Binder mutations against a Desulfovibrionaceae helix-turn-helix protein

The target is a helix-turn-helix domain-containing protein from Desulfovibrionaceae.

Target sequence: MPIVLIGRKAIAQAIGVGYNTIPHLAEKEGLPAWQDGGRGIWKALPDDLTQWLRRRRRRSRTVRRTSPTSRSSGRAS

Starting binder: SKEEKKRIDKLEDILDDMVDAFQKTGKIEVAEEGARKMDSSLENLRKKGQLEKEIIRVMLNDMRDIAAQFGLEEVFEKAIKKWEKLL

Computed backbone of the complex, before any changes:
Amino acid sequence: MPIVLIGRKAIAQAIGVGYNTIPHLAEKEGLPAWQDGGRGIWKALPDDLTQWLRRRRRRSRTVRRTSPTSRSSGRAS
Amino acid sequence: SKEEKKRIDKLEDILDDMVDAFQKTGKIEVAEEGARKMDSSLENLRKKGQLEKEIIRVMLNDMRDIAAQFGLEEVFEKAIKKWEKLL
Repeated sequence: MPIVLIGRKAIAQAIGVGYNTIPHLAEKEGLPAWQDGGRGIWKALPDDLTQWLRRRRRRSRTVRRTSPTSRSSGRAS
Repeated sequence: SKEEKKRIDKLEDILDDMVDAFQKTGKIEVAEEGARKMDSSLENLRKKGQLEKEIIRVMLNDMRDIAAQFGLEEVFEKAIKKWEKLL
């Protein structure tokens, strides 16, 4: 059972994106993929990718949330 | 360097393509072709005077990691031994 995904195509397939986007996502969007020493083939841990997708999904679903634990302010006016 | 990174990225495409194809087919011939393409591409850079030691180190690391991950040690053995000598 692989502990690490090796290659942009494997990573892209796991998260449902085009493989050419992997460097951009890692650099600009916090995708937890890396290259040893900043060069060479891309690697990622499957669990890290899952966590990143969960964070990304939460950002895009801002209208659905539980009640705040601390505040009653924040009303529109 | 910027030129080194650009050359490494092109070489990495060869390994990325090979890994993807090997995972989809399971055929050792796919991995053997990838090793030959990598060797040919490194040799081409050497002939042009563009094969810096950092490029060799990076590609050796990648080949070793791929070999270990997919059980392809015999496929990459000759290439690894050849290019190690230039370090």

All structures and binding outcomes here are computational predictions, and none comes from an assay.

1. K5Q/K78R is expected to be a weaker binder than the starting design, which remains the parent. Neither lysine has a steady contact with the target. In binder helix 1, Q5 gains a hydrogen bond to target R39, while R78 in helix 4 stays unengaged. Elsewhere, binder E12 loses its salt bridge to target R8. That loss may contribute, but the effects of the two mutations cannot be separated.

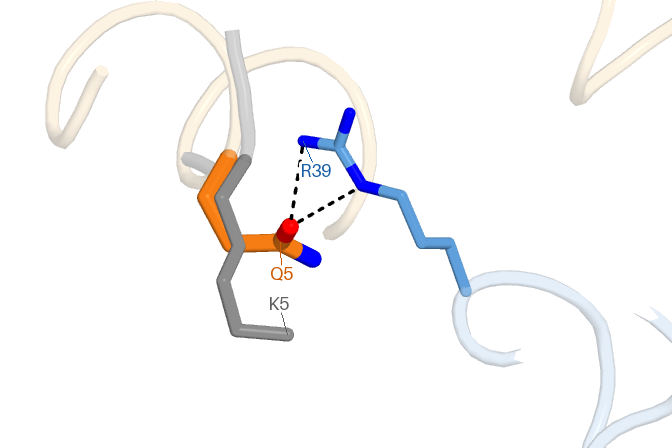
K5Q beside target R39, with the old binder laid onto the new pose; close-ups show the old side chain in gray, the new one in orange and target residues in blue. Each close-up shows one of several predicted models, with close polar atoms joined by dashes; the text follows the consensus of the predictions, so the two can differ.

2. D16E is predicted to bind far more weakly. In the parent, D16 of helix 1 rests against target G7 and R8, hydrogen-bonds to the backbone of R8 and K9, and forms a salt bridge with R8. The mutant cannot be placed on the target with confidence. Glutamate keeps the charge but adds a methylene, which probably pushes the carboxylate out of register with the target backbone.

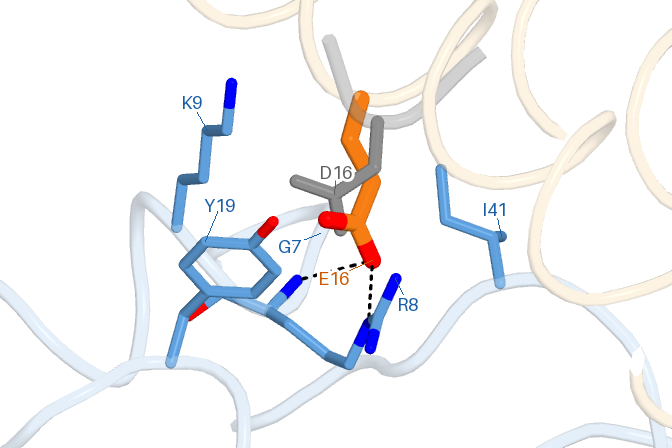
D16E with target G7, R8, K9, Y19 and I41.

3. With E4R, predicted affinity falls sharply. Binder E4 forms a salt bridge with target R39, and no reliable bound arrangement emerges once it is replaced. The reversal would set two positive side chains next to each other, so repulsion is a likely cause.

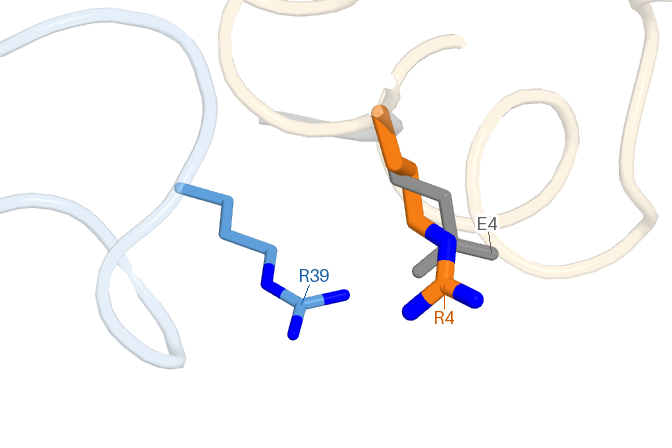
E4R near target R39, with the mutant laid onto the parent's pose.

4. M59A is expected to help greatly, and this mutant becomes the parent. Neither methionine nor alanine at this helix 3 position makes steady contact with the target, and binder D16 loses its salt bridge to target R8, so the contacts do not explain the gain. The smaller side chain may let the binder's helices settle differently.

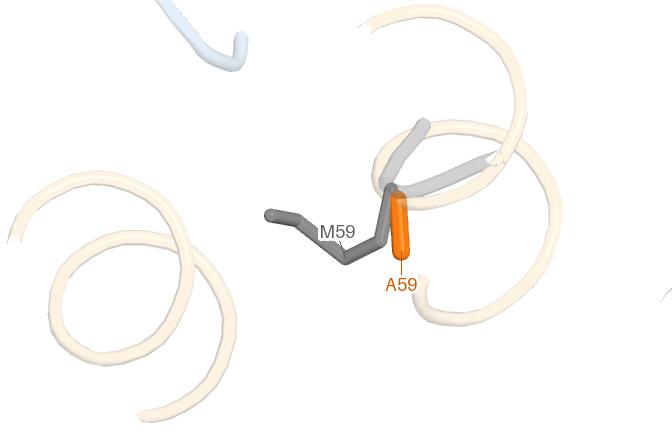
M59A, with no target residue close enough to be drawn.

5. L15H reduces predicted binding. Leucine and histidine at this helix 1 position both only graze target I41. With so little changed at the interface, the cost may come from putting a polar ring where the binder prefers an aliphatic side chain.

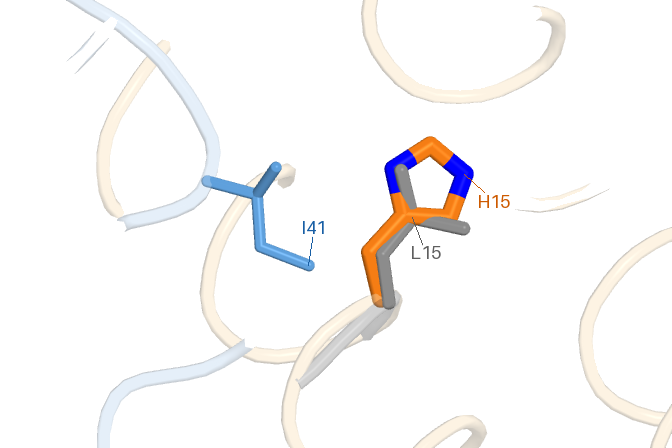
L15H beside target I41.

6. I8V/N61I is expected to hurt badly. Binder I8 lies against target R39, whereas the shorter valine only brushes R39 and G40. In helix 3, N61 hydrogen-bonds to target D36, which the nonpolar isoleucine side chain cannot do. Either loss could account for the result.

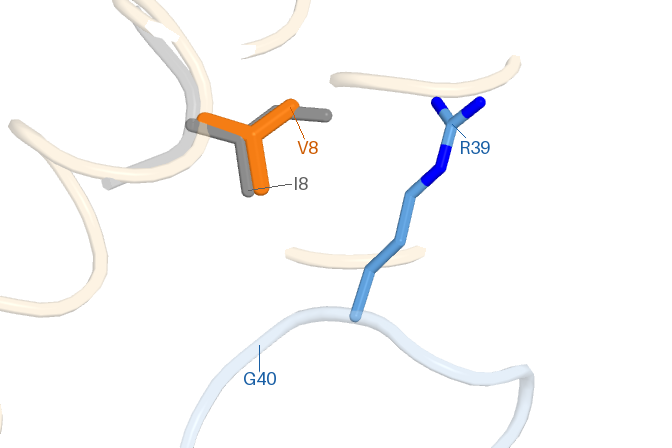
I8V with target R39 and G40.

7. V58R/D65R is expected to be a far weaker binder. In the parent's helix 3, V58 packs against target R39 and D65 forms a salt bridge with target K43, though it also sits near the like-charged target D36. The mutant has no dependable modelled complex. Both arginines would face positive target residues, which plausibly outweighs any attraction to D36.

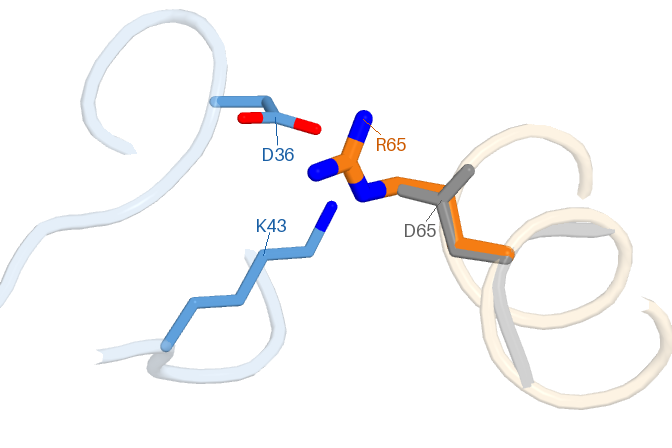
D65R near target D36 and K43, with the mutant laid onto the parent's pose.

8. For E12Q/D16S, predicted affinity falls steeply. Q12 still touches target I41 and gains a hydrogen bond to the R39 backbone, but gives up the salt bridge to R8. S16 bonds to the backbone of target I6 in place of R8 and K9. Binder V19 and I66 now meet target I6, while binder D20 and D65 lose their packing against target K9 and K43, and binder Q69 loses its bond to the target V4 backbone. Such widespread changes suggest that the binder shifts on the target, although neither mutation can be blamed alone.

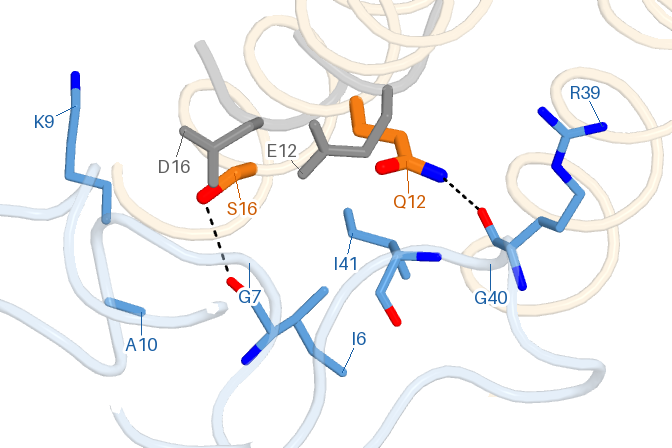
E12Q/D16S with target I6, G7, K9, A10, R39, G40 and I41.

9. K5D/E12A is predicted to bind more tightly and is carried forward with M59A as the new parent. Where K5 has no lasting contact, D5 forms a salt bridge with target R39, and binder E4 now packs against that arginine too. A12 keeps contact with target G40 but lacks the glutamate's contacts with R8 and I41, and binder D16 stops packing against target K9. Extra negative charge near R39 may more than repay these losses, but neither mutation is tested alone.

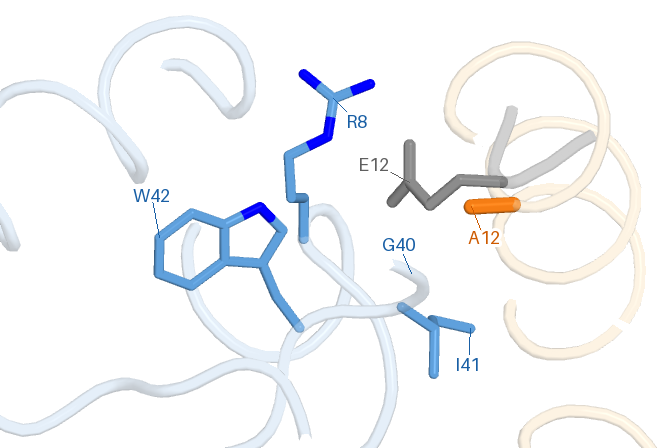
E12A with target R8, G40, I41 and W42.

10. Predicted binding is greatly reduced by D62L. In helix 3, D62 sits against the target loop at G40 and I41 and hydrogen-bonds to the I41 backbone. With leucine, the binder's placement becomes uncertain. A hydrocarbon side chain would probably leave that backbone group covered but without a partner.

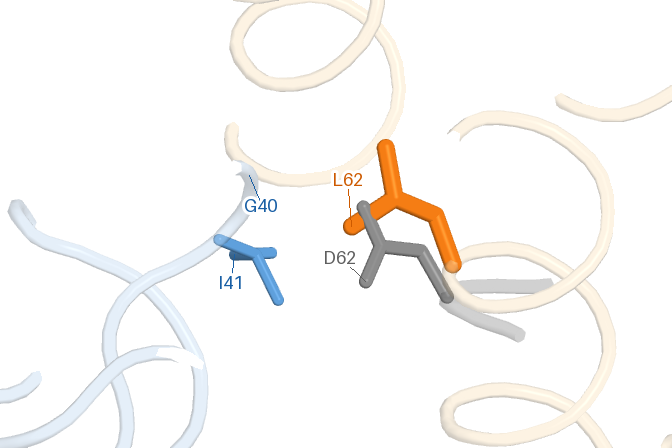
D62L beside target G40 and I41.

11. I8R/D62Y is predicted to bind much more weakly. No trustworthy complex is found, so the explanation rests on the parent's contacts. Arginine would replace the packing of binder I8 against target R39 with a like charge, and tyrosine is probably too bulky to reproduce the bond from binder D62 to the target I41 backbone.

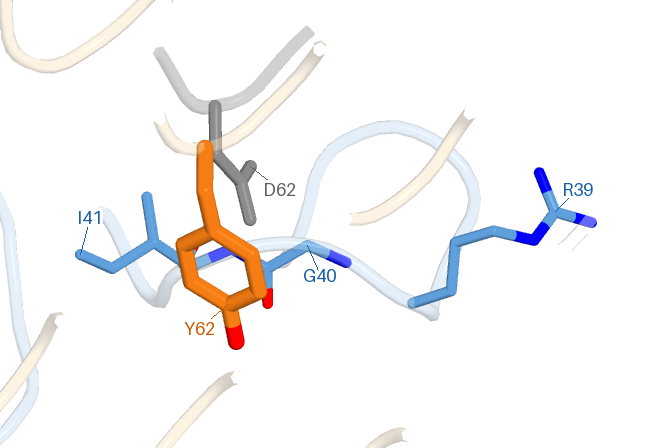
D62Y with target R39, G40 and I41.

12. E54D leaves predicted binding essentially unchanged, and the parent keeps E54. Both acids form a salt bridge from helix 3 to target R39. Length seems to matter less here than at binder position 16, perhaps because a flexible arginine can adjust to its partner more readily than a backbone can.

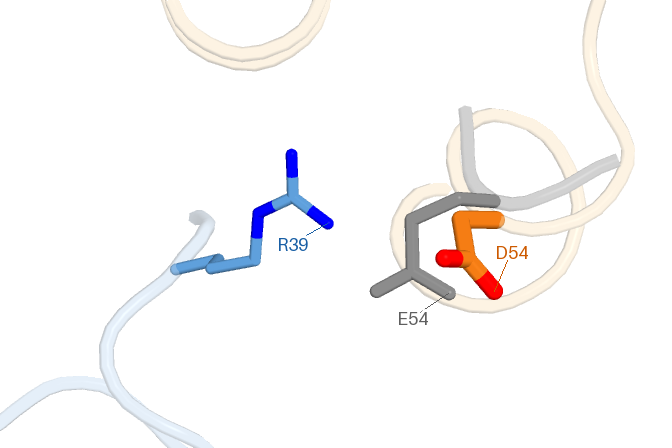
E54D beside target R39.

13. L15I is expected to hurt substantially. Isoleucine packs against target I41, which leucine scarcely reaches, but binder D62 loses its packing against target G40. Branching at the beta carbon, close to the helix backbone, may disturb the local fit by more than the new contact is worth.

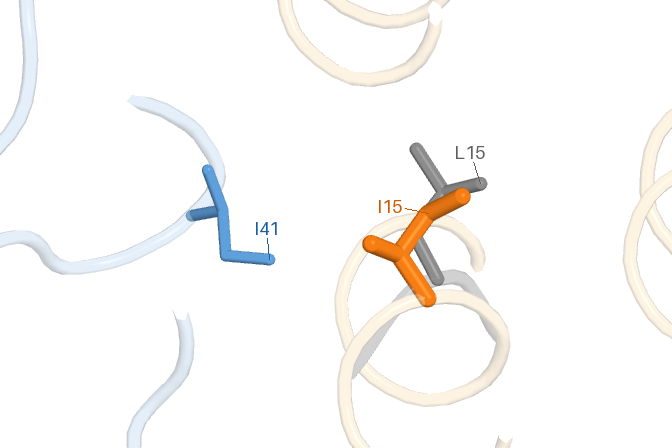
L15I beside target I41.

14. With A12V/Q23Y, predicted affinity falls. V12 reaches target I41 as well as G40. Further along helix 1, Q23 only skims target A10, whereas Y23 lies against L5 and A10 and hydrogen-bonds to the I6 backbone. Binder D16 also regains its salt bridge to target R8. These added contacts do not explain the decline.

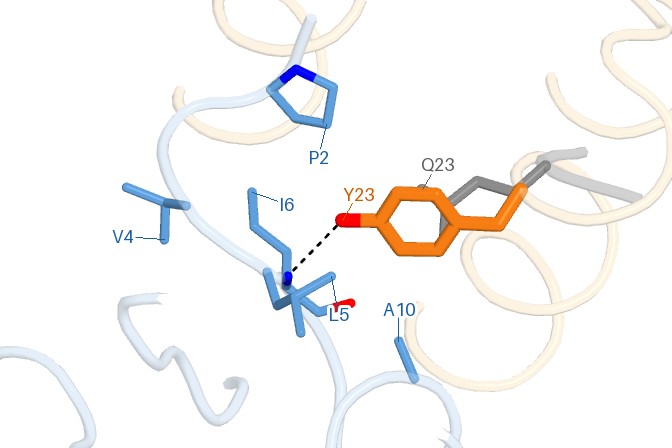
Q23Y with target P2, V4, L5, I6 and A10.

15. V19Y is expected to be a much weaker binder. V19 in helix 1 makes only glancing contact with target I6, while tyrosine packs against I6 and A10. The contacts give no clear reason for the result, though the large ring may crowd the interface.

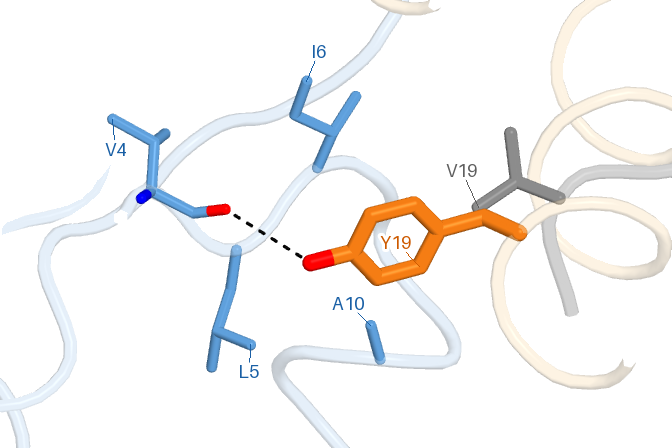
V19Y with target V4, L5, I6 and A10.

16. L15T strongly reduces predicted binding. Like leucine, threonine hardly meets target I41. Binder D16 recovers its salt bridge to target R8 but loses its bond to the K9 backbone, binder A12 loses its packing against target G40, and binder Q69 loses its bond to the target V4 backbone. Threonine and isoleucine are both beta-branched and both fare worse than histidine, which suggests that shape matters here as well as polarity.

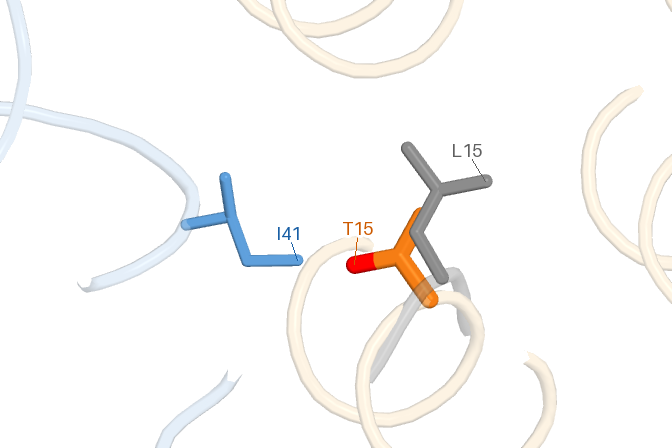
L15T beside target I41.

The best design overall is K5D/E12A/M59A. It is predicted to bind far more tightly than the starting design, and its interface is modelled with confidence.

Final binder: SKEEDKRIDKLADILDDMVDAFQKTGKIEVAEEGARKMDSSLENLRKKGQLEKEIIRVALNDMRDIAAQFGLEEVFEKAIKKWEKLL

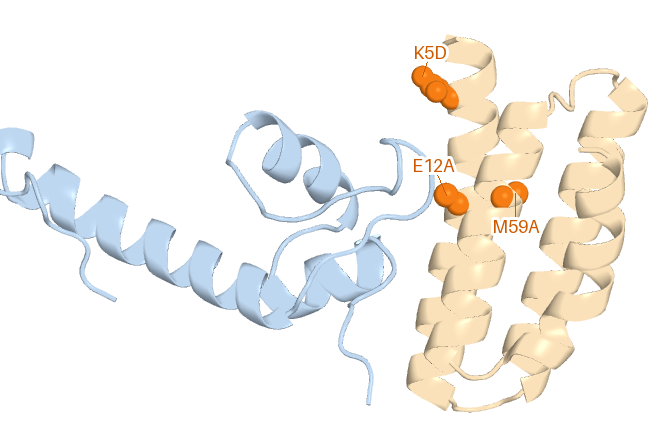
The final complex, with the target in pale blue, the binder in pale orange and the side chains of K5D/E12A/M59A as orange spheres.

The predictions favor a binder that presents an acidic face, built from helices 1 and 3, to this largely basic site. Target R39 is met by the acids E4, D5 and E54, with aspartate serving about as well at 54, and by the nonpolar I8 and V58. Binder D13, D17 and D65 pair with target R8, K9 and K43, respectively. Short carboxylates are favored at binder positions 16 and 62, where they bond to the target backbone at R8 and K9 and at I41. Binder N61 and Q69 supply amides that bond to target D36 and the V4 backbone.

Around these contacts, the predictions favor alanine at binder position 59, leucine at 15 and valine over tyrosine at 19, and they accept alanine at 12 alongside D5. They disfavor arginines facing target R39 or K43, longer or bulkier replacements for the backbone-binding aspartates, and beta-branched or polar residues at binder position 15. Larger side chains that add contacts do not necessarily raise predicted affinity.